Engineer: The target is a bacterial EthD domain-containing protein, and the site is a largely hydrophobic surface where helices meet strands.

Target: MINVSILYPYSATARFDFDYYLQQHMPLASKLLAPALLDMRVEKGISGSQPGSSPNFTALCQLQFESVESFLAAFMPIAGQLQGDIANFTDITPQIQFSEILLG

Starting nanobody: QVQLVESGGGLVQPGGSLRLSCVASGFPLSSYDFNWFRQAPGKEREFVAGVFPGEYYKYYADSVKGRFTVSRDDAKNTVYLQMNSLKPEDTGVYYCKRFEFFSPDSLWGQGTQVTVSS

This is the structural model for those sequences.
Amino acid sequence: MINVSILYPYSATARFDFDYYLQQHMPLASKLLAPALLDMRVEKGISGSQPGSSPNFTALCQLQFESVESFLAAFMPIAGQLQGDIANFTDITPQIQFSEILLG
Amino acid sequence: QVQLVESGGGLVQPGGSLRLSCVASGFPLSSYDFNWFRQAPGKEREFVAGVFPGEYYKYYADSVKGRFTVSRDDAKNTVYLQMNSLKPEDTGVYYCKRFEFFSPDSLWGQGTQVTVSS
């Protein structure tokens, strides 16, 4: 079991349209990545370690797959559709990490 | 200044081999995934192969598995595609792409022609 983390760093000047992301982009992603996509989680940043501080990330997305190979097989054929939609909700370059799920 | 330049294409008979190269300029190769795509006349670009930075993962479209091998030499800022057992359906323009998952940014090379014909 692996997790694909898509982390959108916070910037005071960056645009992130949560309404579009949740209502258009993520349903598209879920549809195009089925049946390989096992779980999807989206988080909106509240703050850093102190209340009232800026968050480190405006948004976090977590996608769960059986393996990196399973993710690649599902994603690469449709990558153009998902990545072509990114400009509709953000100008942020995300940080991407593939992780093995050890607990959860 | 930031660019990708493909080379090594040509005319080859079915069953033959070619090695494509993609030289990156203006950025460190080691920071990015790289993909090969191809485009046949009248068709959309299709994924062929990819390789992670300093990474053990190489991945391929089903149509080329076992025949094509992707590799990279970060010291030479170059990505390679070794194409063996070529078929007429492998004909097309082959593009190197700097790939970032879930990113609006994309950098393509200008392509190199591969023609597999008897």
């Amino acid at each position: 079991m692996i997790n694909v983390s898509i982390l959108y760093p916070y910037s005071a000047t960056a645009r992130f349209d949560f309404d579009y992301y949740l209502q258009q982009h993520m349903p598209l992603a879920s549809k195009l990545l089925a049946p390989a996509l096992l779980d999807m989680r989206v988080e909106k940043g509240i703050s850093g370690s102190q209340p009232g501080s800026s968050p480190n990330f405006t948004a976090l997305c977590q996608l769960q797959f059986e393996s990196v190979e399973s993710f690649l097989a599902a994603f690469m054929p449709i990558a153009g559709q998902l990545q072509g939609d990114i400009a509709n909700f953000t100008d942020i370059t995300p940080q991407i990490q593939f992780s093995e799920i050890l607990l959860g | 200044q930031v660019q990708l330049v493909e080379s090594g294409g040509g005319l080859v008979q079915p069953g033959g081999s070619l090695r494509l190269s993609c030289v990156a300029s203006g950025f460190p190769l080691s920071s990015y995934d790289f993909n090969w795509f191809r485009q046949a006349p009248g068709k959309e670009r299709e994924f062929v192969a990819g390789v992670f930075p300093g990474e053990y993962y190489k991945y391929y479209a089903d149509s080329v598995k076992g025949r094509f091998t992707v590799s990279r030499d970060d010291a030479k800022n170059t990505v390679y595609l070794q194409m063996n057992s070529l078929k007429p359906e492998d004909t097309g323009v082959y593009y190197c792409k700097r790939f970032e998952f879930f990113s609006p940014d994309s950098l393509w090379g200008q392509g190199t022609q591969v023609t597999v014909s008897s």

How do they fit together?

Analyst: Every structure and binding verdict here is computed, not measured. Numbering is sequential along each chain, not by antibody convention. The binder's CDR3 sets F99, F101 and F102 around target F75, with the latter two reaching strand residue I96. Binder F52, Y57 and Y59 in CDR2, with framework F47, cover the helical stretch from target V68 to M76. This design is the baseline until a variant improves on it.

Engineer: Is the variant with N to L at position 35, F to A at 101 and S to L at 103 stronger or weaker?

Analyst: Much weaker, by prediction. Binder F101 lies against target F71, L72, F75, I96 and F98, while the other two only graze the site. Alanine probably leaves a hollow, but the variant has no reliable pose and no substitution is isolated.

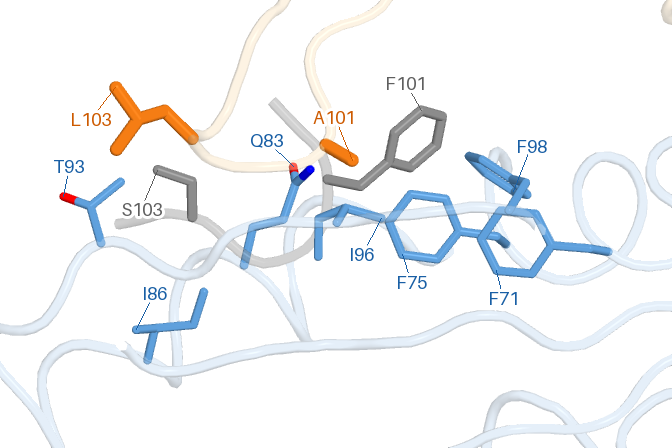
F to A at 101 and S to L at 103 near target F75, I86 and I96, with old side chains gray, new ones orange and target residues blue. Only one of the repeated predictions is pictured each time, with dashes for its possible hydrogen bonds; only those that persist from model to model count as bonds in the text.

Engineer: Evaluate Y to R at position 57, E to S at 100 and S to A at 103: better, worse or equivalent?

Analyst: A worse predicted binder, with no dependable pose. Binder Y57 rests on target V68 and E69. Arginine could pair with glutamate, but may not replace the ring's packing.

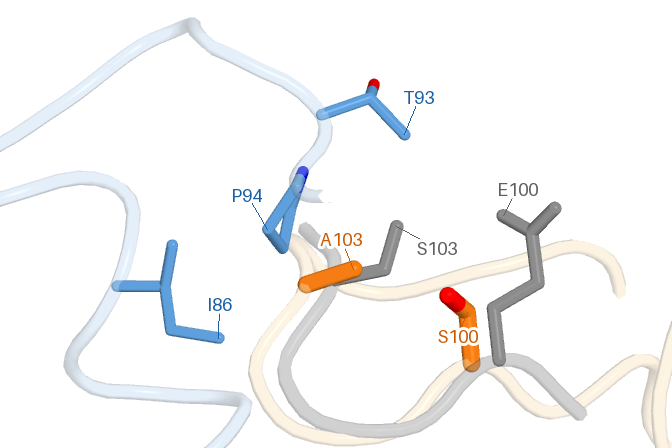
S to A at 103 and E to S at 100, with target I86, T93 and P94.

Engineer: What do Y to K at position 57 and F to G at 101 do to affinity?

Analyst: They sharply reduce predicted affinity. Two contacting rings disappear, and glycine may loosen CDR3. The new placement is uncertain.

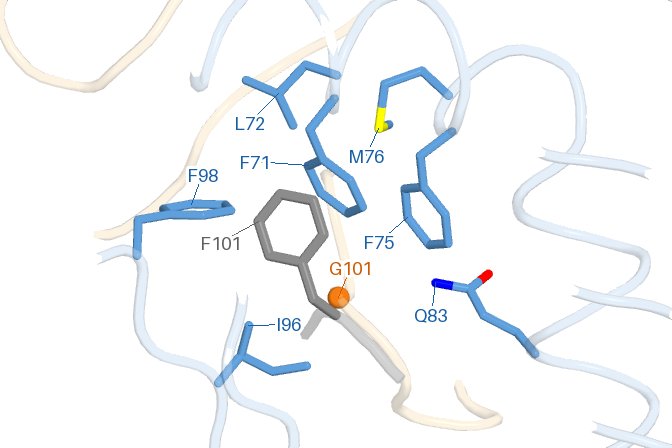
F to G at 101, with target F71, F75 and F98.

Engineer: Is F to Y at position 101 with D to N at 105 stronger or weaker?

Analyst: Weaker in the model, with its pose unresolved. Binder D105 has no consistent contact, so suspicion falls on placing a hydroxyl among the target's nonpolar side chains.

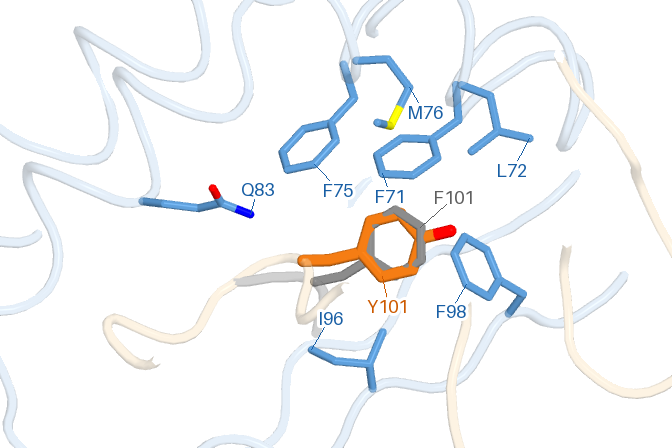
F to Y at 101, with target F71, F75 and I96.

Engineer: Evaluate Y to Q at position 57, F to W at 102 and S to N at 103.

Analyst: A far worse predicted binder. Binder F102 nestles against target I6, F71, F75 and I96 and makes a backbone hydrogen bond to target Q83. Tryptophan may fit differently, and the ring at 57 also goes, but no trustworthy pose shows the consequences.

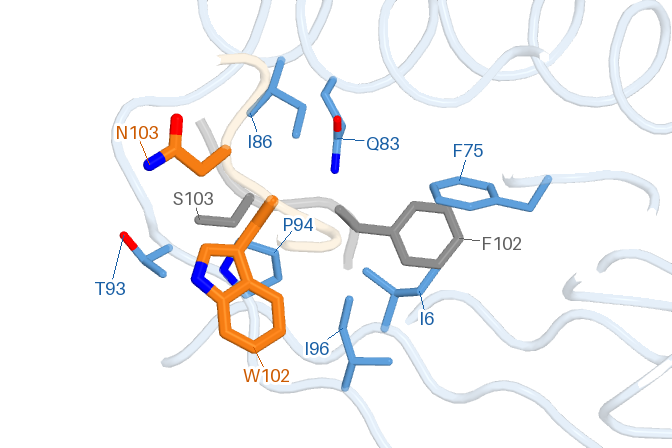
F to W at 102 and S to N at 103, with target I6, F75 and I86.

Engineer: How does F to V at both positions 101 and 102 affect affinity?

Analyst: Computed affinity falls, and the pose is uncertain. Valine remains hydrophobic but is probably too short to span target F71, F75 and I96 as the rings do.

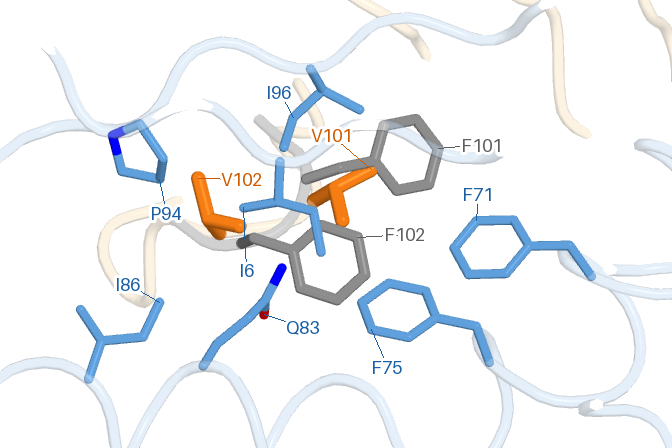
F to V at 101 and 102, with target F71, F75 and I96.

Engineer: Stronger or weaker with F to I at position 99, F to V at 101 and F to G at 102?

Analyst: Predicted much weaker, without a settled pose. Binder F99 covers target F75, M76, A79 and Q83, so this variant removes all the rings surrounding target F75.

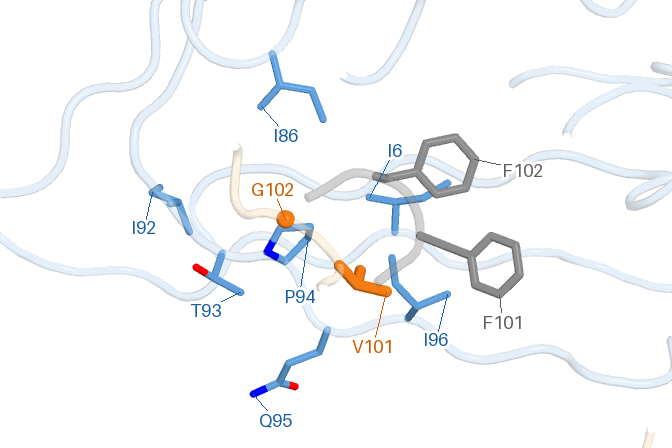
F to V at 101 and F to G at 102, overlaid on the baseline pose near target I6, I86 and I96.

Engineer: Evaluate Y to S at position 57 with F to L at 101.

Analyst: A far worse binder, as modelled. Serine offers target V68 little surface, and leucine lacks a flat face for the target's phenylalanines. Either could matter, as the new contacts are unclear.

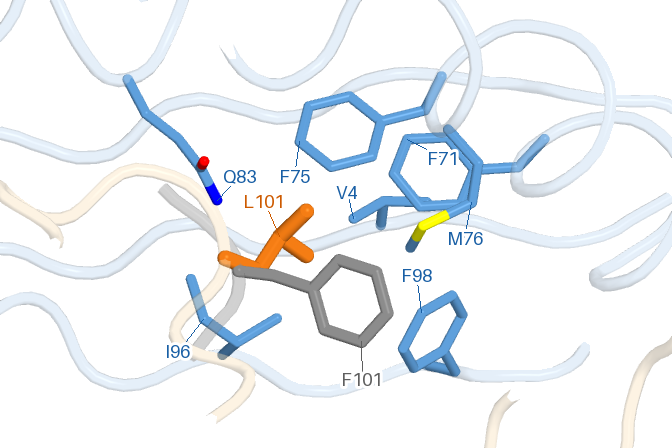
F to L at 101, with target F71, F75 and F98.

Engineer: What do F to L at position 52 and F to I at 99 do to affinity?

Analyst: Expected affinity drops steeply, with no reliable pose. Binder F52 touches target L72 and F98, and binder F99 lies along the helices. Smaller aliphatic groups may cover these surfaces poorly.

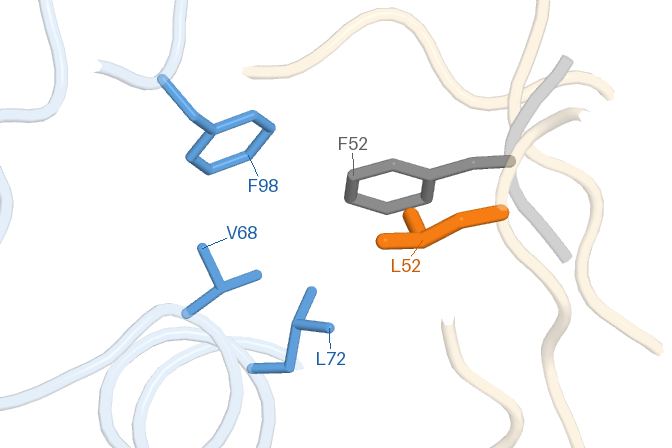
F to L at 52, with target V68, L72 and F98.

Engineer: Is P to G at position 53 with S to D at 106 stronger or weaker?

Analyst: Stronger, by prediction, and it becomes the baseline. Neither position holds a steady contact before or after. However, binder F52 trades target F98 for M76, binder Y57 gains target L72, and binder Y59 gains target A73. Glycine may let CDR2 settle differently, though the two substitutions cannot be separated.

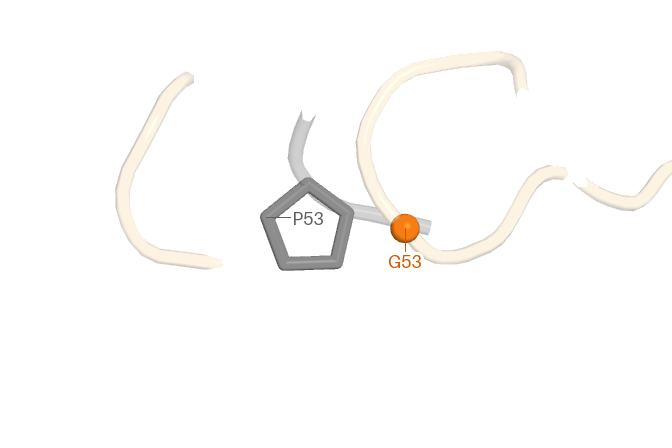
P to G at 53, with no target residue close enough to draw.

Engineer: Evaluate F to L at position 99 with F to W at 101.

Analyst: A far worse predicted binder, with uncertain placement. Both original rings meet target F75, and shrinking one while enlarging the other plausibly spoils that fit.

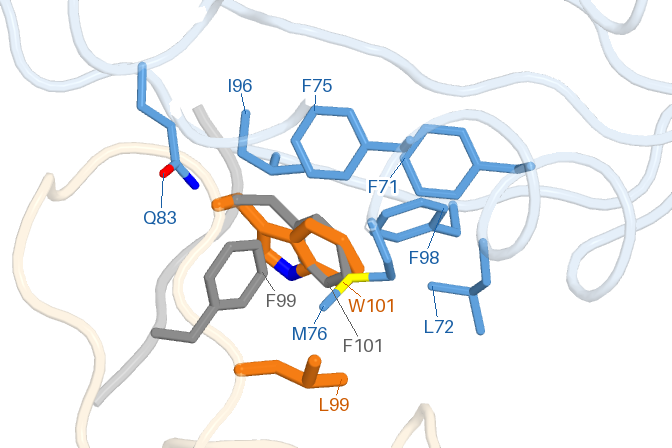
F to W at 101 and F to L at 99, with target F71, F75 and M76.

Engineer: What happens to affinity with Y to H at position 57, F to P at 99 and F to L at 102?

Analyst: It falls greatly in the model, and no clear pose emerges. Binder Y57's packing on target V68, E69 and L72 is at risk, two rings leave target F75, and proline may distort CDR3.

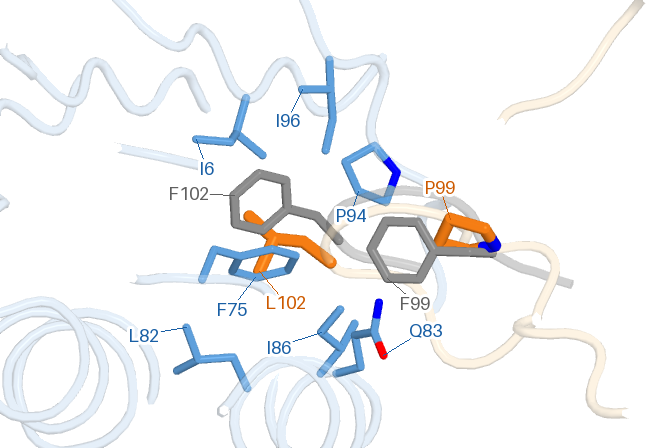
F to L at 102 and F to P at 99, with target I6, F75 and Q83.

Engineer: Is D to Y at position 33 with Y to K at 56 stronger or weaker?

Analyst: Predicted much stronger, so both join the baseline. In CDR1, binder D33 has no steady contact, whereas tyrosine lies on target L72 and M76, a nonpolar patch suited to a ring. Binder K56 only brushes target E69. Binder N35, F47 and Y59 gain target M76, P77 and E69 respectively, while binder F52 loses its contacts and F101 leaves target L72. The new ring is a plausible cause, though not isolated.

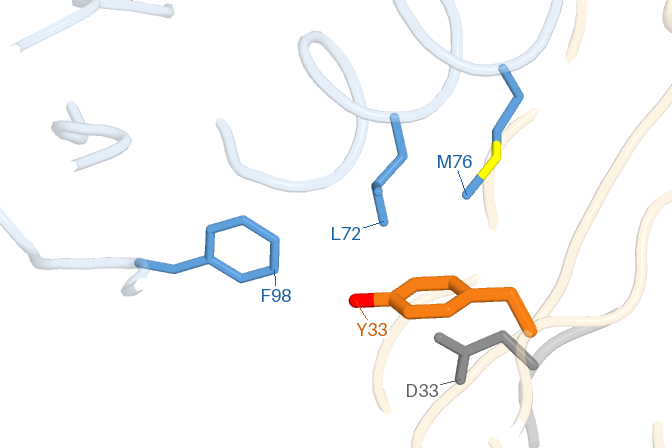
D to Y at 33 near target L72, M76 and F98, with the old binder overlaid on the new pose.

Engineer: Evaluate Y to W at position 33 with F to L at 101.

Analyst: A far worse binder, by prediction. Binder W33 keeps target L72 and M76 and adds F98, but binder L101 loses target F71 and F98. Binder F102's backbone hydrogen bond to target Q83 also goes. The larger CDR1 ring apparently cannot compensate.

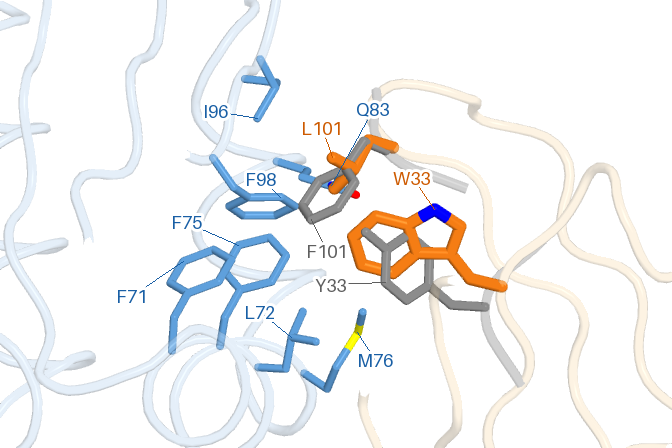
F to L at 101 and Y to W at 33, with target F71, L72 and F98.

Engineer: What do Y to I at position 59, F to Y at 101 and F to W at 102 do to affinity?

Analyst: They greatly reduce predicted affinity, despite new hydrogen bonds from binder W102 to target H25 and backbone bonds from binder E100 and Y101 to target Q83. Binder I59 loses target E69 and M76, and binder Y33 and N35 lose their packing as F52 regains its own. Accommodating the larger rings may pull CDR1 away.

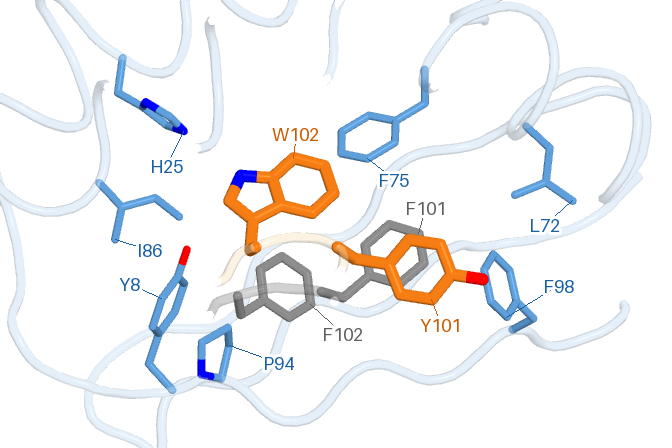
F to W at 102 and F to Y at 101 near target H25 and F75, with the old binder overlaid on the new pose.

Engineer: Stronger or weaker with F to S at position 52, E to G at 55 and D to E at 105?

Analyst: Stronger in the model, and all three enter the baseline. None of these positions consistently touches the target before or after, so contacts do not explain the gain.

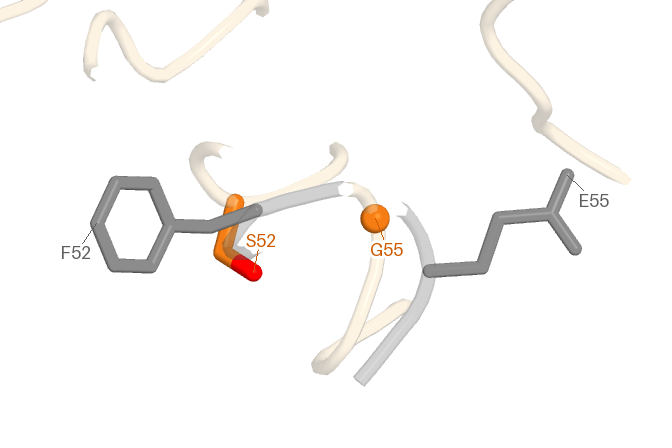
F to S at 52 and E to G at 55, with no target residue within drawing range.

Engineer: Evaluate Y to D at position 33 with K to T at 58.

Analyst: A far worse predicted binder. Binder D33 keeps target M76 but loses L72, while binder Y59 and F102 lose target E69 and Q95 respectively. Position 58 grazes target E69 either way, which points toward a small, charged residue at 33 suiting this patch poorly.

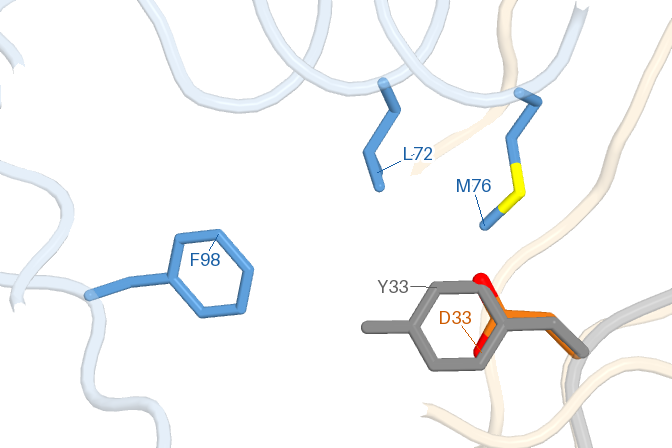
Y to D at 33, with target L72, M76 and F98.

Engineer: How do Y to Q at position 33 and F to Y at 101 affect affinity?

Analyst: Computed affinity drops sharply. Binder Q33 merely skims target L72 and M76, and binder Y101 loses target F71 and F98. Backbone bonding to target Q83 shifts from binder F102 to E100 and Y101, suggesting a displaced loop.

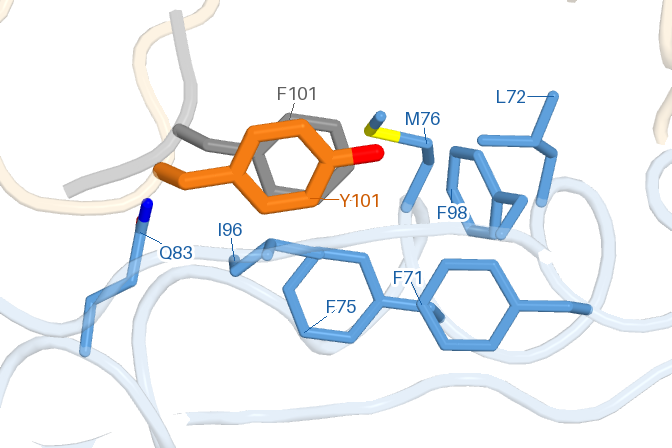
F to Y at 101, with target F71, Q83 and F98.

Engineer: Is Y to S at position 59 with F to K at 99 stronger or weaker?

Analyst: Much weaker, by prediction, with no dependable pose. Both original rings flank target M76. Serine probably cannot reach it, and lysine brings charge to a mostly nonpolar surface.

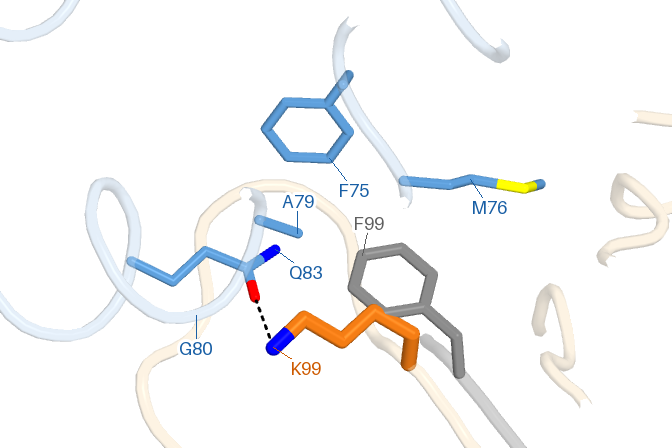
F to K at 99, with target F75, M76 and A79.

Engineer: Which design comes out best?

Analyst: The one carrying D to Y at position 33, F to S at 52, P to G at 53, E to G at 55, Y to K at 56, D to E at 105 and S to D at 106. It is predicted to bind far better than the start, with a confidently modelled interface.

Final design: QVQLVESGGGLVQPGGSLRLSCVASGFPLSSYYFNWFRQAPGKEREFVAGVSGGGKYKYYADSVKGRFTVSRDDAKNTVYLQMNSLKPEDTGVYYCKRFEFFSPEDLWGQGTQVTVSS

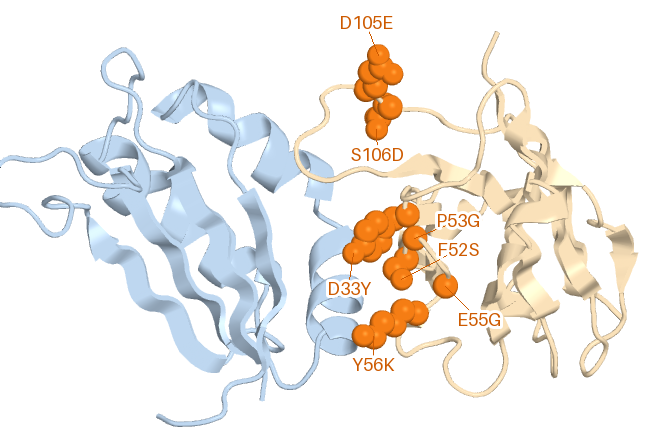
The final complex, with the target pale blue, the binder pale orange and substituted side chains as orange spheres.

Engineer: What does this target want from a binder?

Analyst: The predictions favor aromatic coverage. In CDR3, that means binder F99 on target F75 and M76, binder F101 among target F71, F75, I96 and F98, and binder F102 by target I86 and P94 to I96, with a backbone hydrogen bond to target Q83. They also favor binder tyrosines at 33, 57 and 59 along the target's V68 to M76 stretch, supported by binder N35 and F47.

Binder positions without steady contacts offer the most room for change. Variants that shrink, enlarge or add polarity to the core rings fare worse in the predictions, even when they gain hydrogen bonds. Because the substitutions come in groups, each positional preference remains an inference.